# Tuning a minibinder against a rhodanese-like domain protein

The most distinctive residue at this site is a tryptophan on the target's hydrophobic N-terminal helix. The target is a rhodanese-like domain protein from Methylococcaceae, and its partner is a 90-residue, three-helix minibinder. All structures and outcomes here are computed predictions, untested by experiment.

Target sequence: MSKWLRAAILALTLPAAPVLGGELIGITPDELETLKVQGVPVVDVRTPEEWRKTGLIEGSKPLTFFDSKGAYDAADWLRRFKAIAPDVARPVVLVCRSGNRTAMVGKMLTQELGYERVYHLEKGLQVWSAEGHKLSPCGNC

Starting binder: EGEEGLEPEEGFDFDEALDENMEEFLRDLREFLRRRGIPPEEHIRRLRREMRRFFERHRRSIRNEEDFDLFMEFYMARFMREFLREVLGQ

In the starting model, target W4 is surrounded by binder N21, F25, D69, M72, E73 and M76. Binder helix 3 also covers a nonpolar patch made of target A75, L78, L113 and Y115, with salt bridges around the rim. Every replacement below is in the binder.

## Round 1: L6F+E24R+D69R+L70V

With the starting design as the baseline, L6F+E24R+D69R+L70V sharply lowers predicted affinity. The original side chains meet target D73, S2, K3/W4 and A75, respectively, and the mutant has no reliable placement. D69R turns the salt-bridge partner of target K3 into a like charge, a plausible liability, though it isn't tested alone.

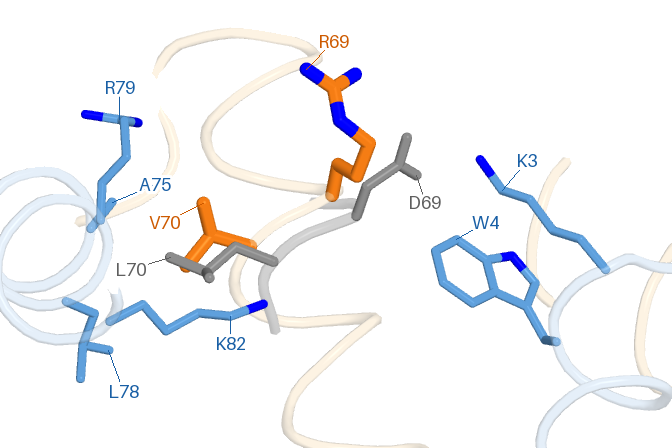
L70V and D69R near target K3, W4, A75 and L78, with old side chains in gray, new ones in orange and target residues in blue. Throughout, dashed lines are the polar contacts of just the one model drawn; only those that persist from model to model count as bonds in the text.

## Round 2: E4L+S61F+R63Y+D67F

The E4L+S61F+R63Y+D67F mutant should bind far less avidly than the running best. Binder E4 and S61 only graze the target, but R63 and D67 form salt bridges to target D73 and R79. Aromatic rings cannot supply those charges, which may be why no convincing complex emerges.

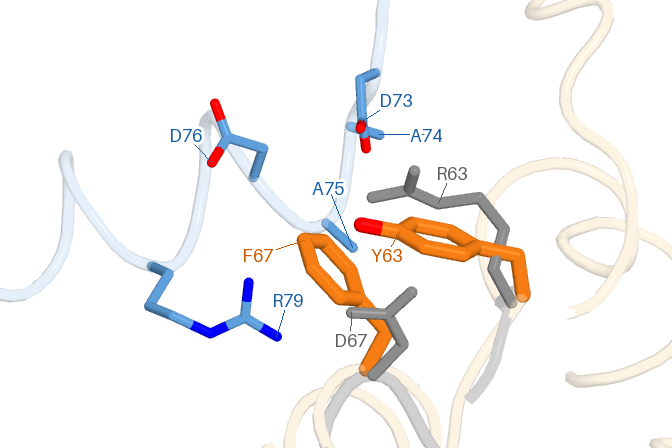
D67F and R63Y, laid onto the earlier design's pose, beside target D73, A75 and R79.

## Round 3: E4I+E66D+L70F+E73D

If E4I+E66D+L70F+E73D is engineered into this binder, expect a much looser partner. Binder E4 and E66 are peripheral, while L70 rests on target A75 and E73 reaches target W4 and K82. The new binding mode is uncertain, but enlarging one helix 3 contact while shortening another could spoil the fit.

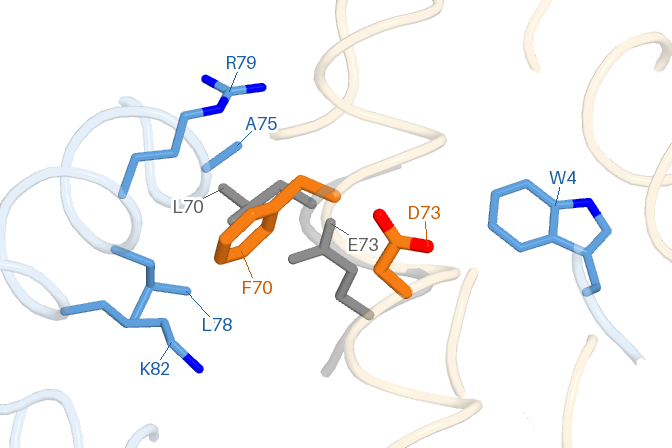
L70F and E73D with target W4, A75, L78 and K82.

## Round 4: L70W

On its own, L70W is predicted to bind far more weakly than the running best. The leucine lies against target A75, and the tryptophan variant cannot be placed with confidence. My reading is that the helices sit too close here to admit an indole ring.

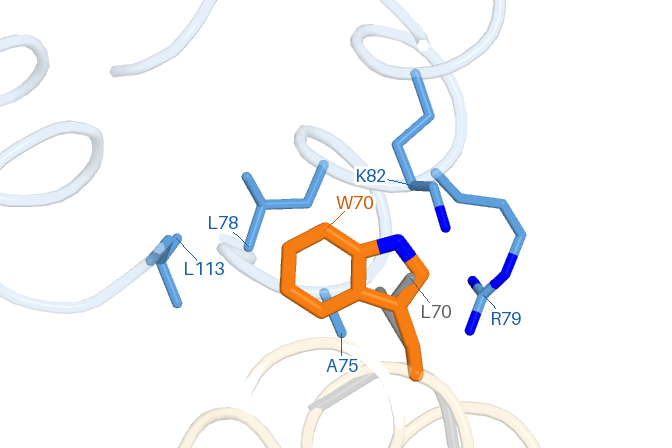
L70W, superimposed on the earlier design's pose, near target A75, L78 and R79.

## Round 5: G2N

Against the running best, G2N keeps predicted affinity near baseline. This glycine in the binder's N-terminal loop has no lasting contact, whereas asparagine reaches target G70. Elsewhere, binder N21 loses its hydrogen bond to target W4, so the changes may offset each other.

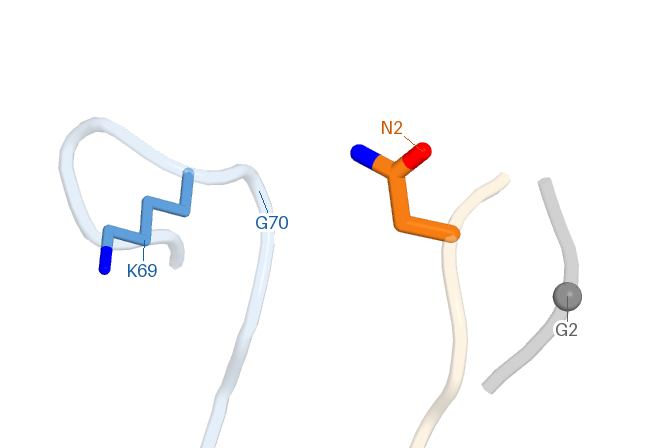
G2N beside target K69 and G70.

## Round 6: D69N

The D69N mutant should bind about as well as the running best. The neutral amide stays against target W4 but gives up the salt bridge to K3, and binder M80 leaves target A11 and L12. In this background, those contacts appear dispensable.

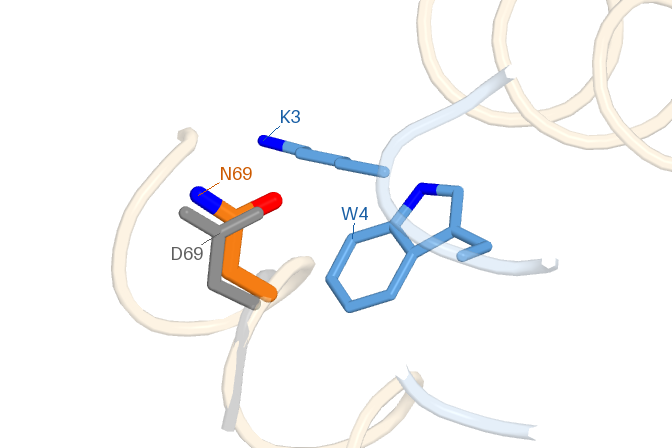
D69N with target K3 and W4.

## Round 7: L6Y

Put L6Y into the binder's N-terminal loop, and the target should find it an essentially unchanged partner. The contact with target D73 goes, as does binder M80's packing against A11 and L12. Binder R78, R81 and R85 pick up target G114, A11 and the L14 backbone, respectively, perhaps compensating.

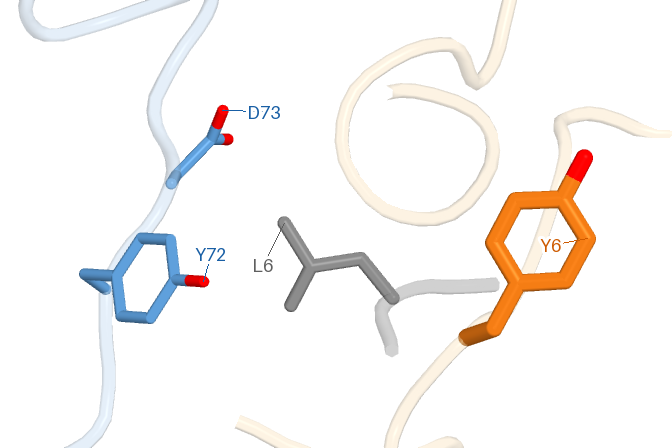
L6Y near target Y72 and D73.

## Round 8: N21D

With N21D, the binder is computed to bind about as strongly as the running best. The helix 1 hydrogen bond to target W4 fades to a glancing contact, and binder M80 again loses its packing. Meanwhile, binder E66 and R78 settle against target R79 and G114, so the hydrogen bond looks replaceable.

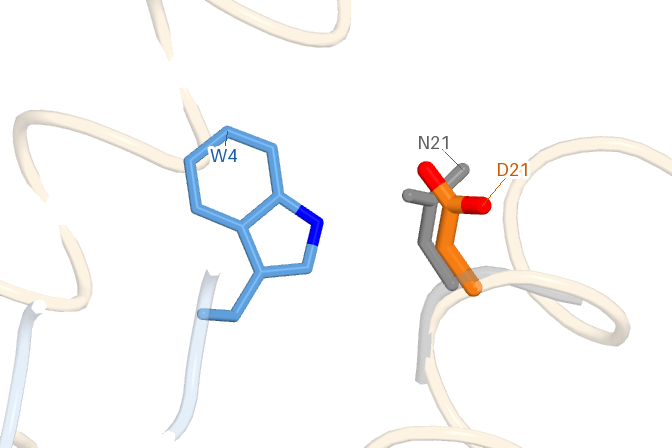
N21D beside target W4.

## Round 9: E4F+D69F+F74V+M76K

Relative to the running best, E4F+D69F+F74V+M76K greatly lowers predicted affinity, leaving no dependable pose. Binder F74 normally spans target L78, K82, L113 and Y115, while D69 and M76 flank target W4. Valine probably underfills the patch and lysine brings charge to a nonpolar contact, but their effects can't be separated from the others.

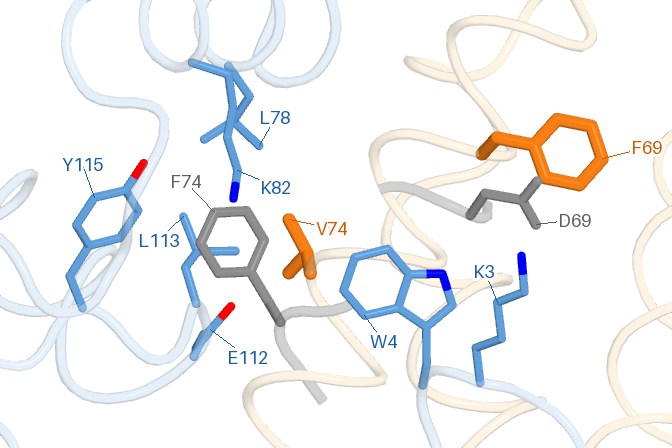
F74V and D69F with target K3, W4, L78, L113 and Y115.

## Round 10: E3L+D28F+F54H+L84F

The E3L+D28F+F54H+L84F mutant is expected to bind much less avidly than the running best. Binder D28, on helix 1, tucks against target M1, S2 and L5, hydrogen bonding to the backbone and side chain of S2. Phenylalanine cannot make those bonds. That is only one suspect, since the residues facing target Y72, E112/L113 and L12 also change and the new geometry is unresolved.

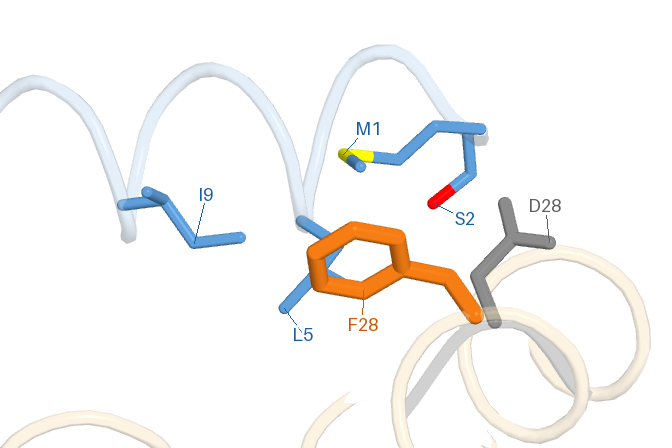
D28F, overlaid on the earlier design's pose, with target M1, S2, L5 and I9.

## Round 11: E1N+E3F+E4V+F79W

If E1N+E3F+E4V+F79W is built in, the target should find the binder a tighter partner. Binder F3 lies against target A71 and Y72, where glutamate only skimmed Y72, and N1 and V4 brush that tyrosine too. On helix 3, W79 has less contact with target A8 than phenylalanine did, while E66 gains a salt bridge to target R79. This round credits no single replacement, and all four carry forward as the running best.

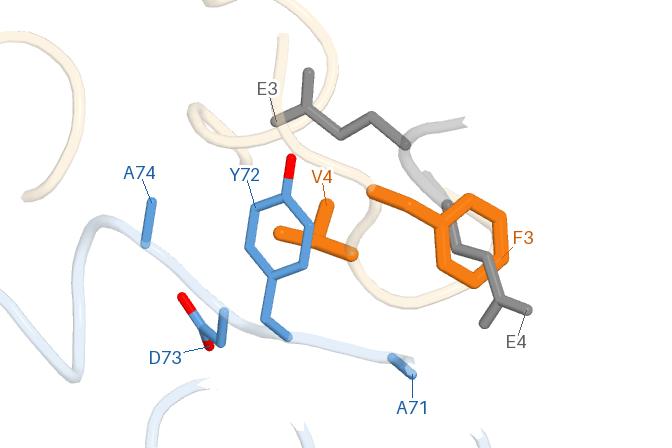
E3F and E4V alongside target A71, Y72 and D73.

## Round 12: E66M+D67L+M80I+R85A

E66M+D67L+M80I+R85A gives a binder modelled to bind far more weakly than the running best. Binder E66 and D67 both pair with target R79, and nonpolar replacements remove that attraction. M80's contacts with target A8 and A11 could also suffer, while R85 is marginal to begin with. There is no trustworthy pose to settle the matter.

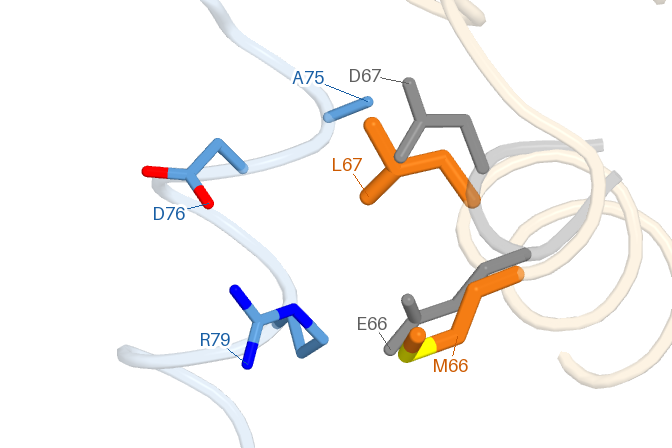
D67L and E66M near target A75, D76 and R79.

## Round 13: D67Q

With the running best as the baseline, D67Q steeply lowers predicted affinity. Glutamine still touches target A75, but the salt bridge to R79 disappears, and neighbouring binder E66 loses that arginine too. This isolated replacement suggests that position 67 needs a negative charge, although glutamine's extra length could contribute.

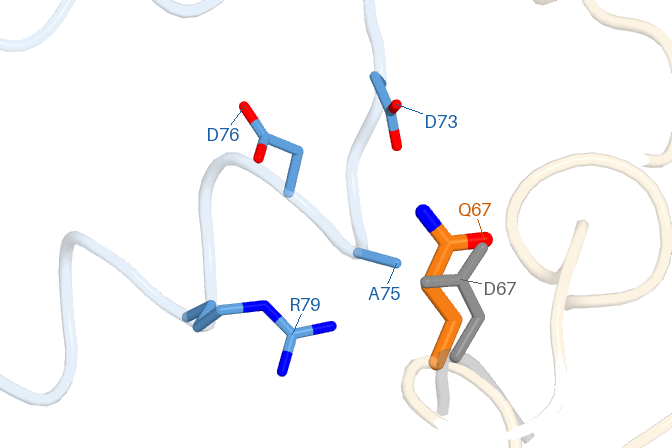
D67Q with target D73, A75 and R79.

## Round 14: V4A

The V4A mutant should bind much as the running best does. Valine grazes target Y72 and alanine grazes A71 and Y72, so there seems to be little side-chain packing to lose. V4 stays.

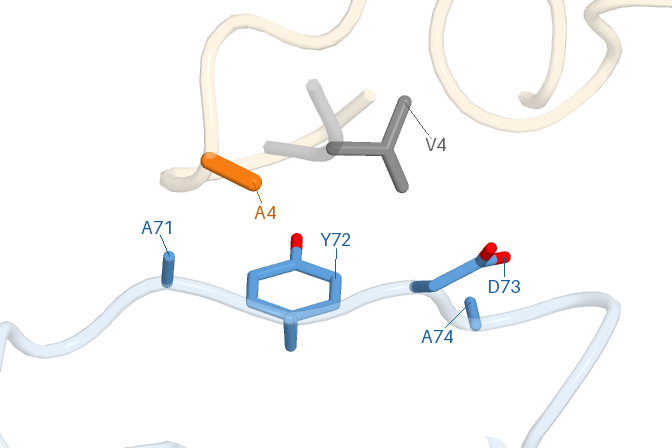
V4A beside target A71, Y72 and D73.

## Round 15: N21H+F71I+R78A+R81M

Engineer in N21H+F71I+R78A+R81M, and the prediction is a far looser partner with no settled binding mode. Beforehand, binder N21 hydrogen bonds to target W4, both arginines lightly touch the region around target G114, and F71 nestles among target A75, L78 and L113. Losing that ring is a reasonable guess at the cause, but the other replacements may share the blame.

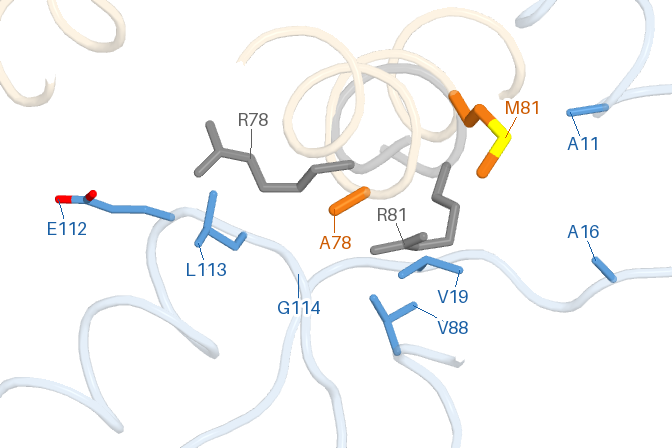
R81M and R78A near target A16, V88, E112 and G114.

## Round 16: F3E

With F3E, which restores the starting glutamate, the binder is predicted to bind more strongly than the running best. E3 keeps contact with target Y72 but not A71, and binder G2 gains a backbone-to-backbone hydrogen bond with Y72. Removing the ring may let the main chains align. It also suggests that the gain in round 11 comes from somewhere among E1N, E4V and F79W. F3E carries forward.

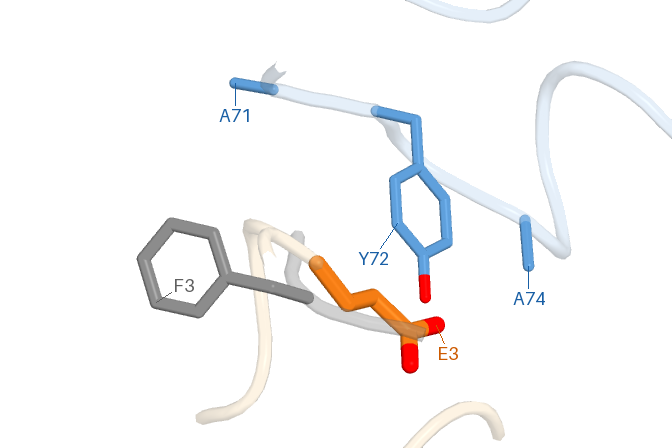
F3E with target A71, Y72 and A74.

## Round 17: H58F

Compared with the running best, H58F leaves computed affinity about level. This helix 2 position trades its hydrogen bond to target E112 for packing across E112 and L113. Binder F54 also gains target L113, but V4 loses target D73 and R63 approaches the like-charged target R79. The effects seem to cancel, and H58 stays.

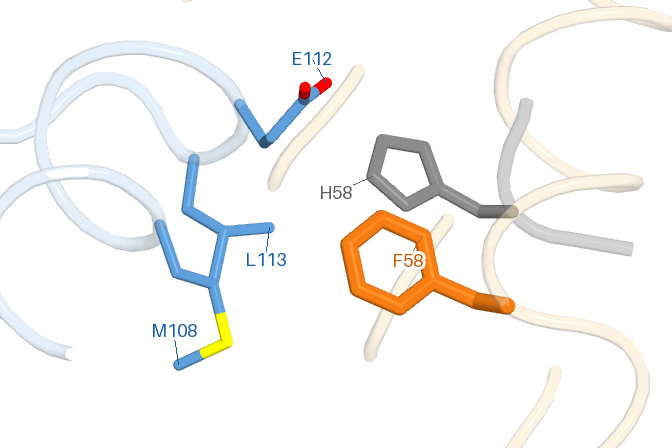
H58F near target M108, E112 and L113.

## Round 18: D69N

Made in the current background, the D69N mutant should bind less avidly than the running best. As in round 6, it keeps target W4 and loses the salt bridge to K3. The contacts don't explain why that costs something only now. D69 stays, and the lesson is to recheck a neutral replacement once the background changes.

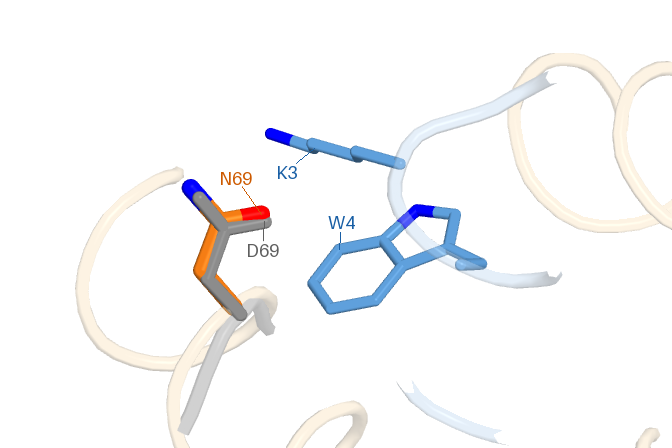
D69N beside target K3 and W4.

## Round 19: F71Y

If F71Y is engineered into this binder, the target is predicted to find it a tighter partner. Tyrosine preserves the ring's contacts with target A75, L78 and L113, and binder R78 gains a hydrogen bond to the backbone of target G114. The new hydroxyl has no evident bonding partner, so the benefit may be indirect. F71Y is kept.

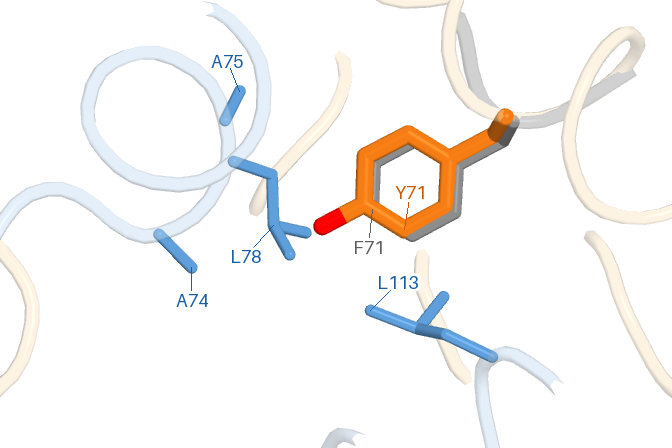
F71Y among target A74, A75, L78 and L113.

## The resulting design: E1N+E4V+F71Y+F79W

The overall best is the round 19 design, which has a confidently modelled interface and is predicted to bind far better than the start.

Final binder: NGEVGLEPEEGFDFDEALDENMEEFLRDLREFLRRRGIPPEEHIRRLRREMRRFFERHRRSIRNEEDFDLYMEFYMARWMREFLREVLGQ

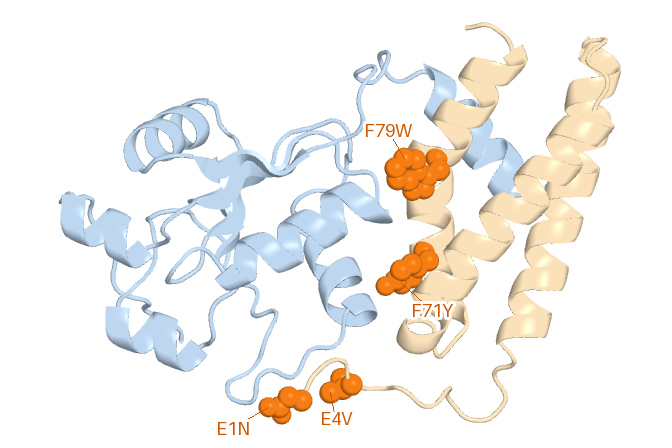
The whole final complex, with the target in pale blue, the binder in pale orange and the E1N, E4V, F71Y and F79W side chains as orange spheres.

## What this target wants from a binder

The predictions favor a closely fitted nonpolar core. Binder F25, M72 and M76 surround target W4, while L70, Y71 and F74 cover the patch around target L78. Keep leucine at 70, where every replacement tried belongs to a much poorer design, and prefer tyrosine at 71. A large ring at 74 looks useful, though that evidence comes from combined replacements.

At the rim, they favor complementary charges, most clearly binder D67 against target R79 and, depending on background, D69 against target K3. The modelled contacts also support keeping binder D28 at target S2, R63 at target D73 and E73 at target K82.

For the binder's N-terminal loop, the models favor backbone pairing with target G70 and Y72, with glutamate preferred to phenylalanine at 3. Binder W79 ends up hydrogen bonded to the backbone of target E112, but its own contribution is untested. For predicted affinity, avoid extra bulk at 70, loss of the acid at 67, and replacing several established contacts at once.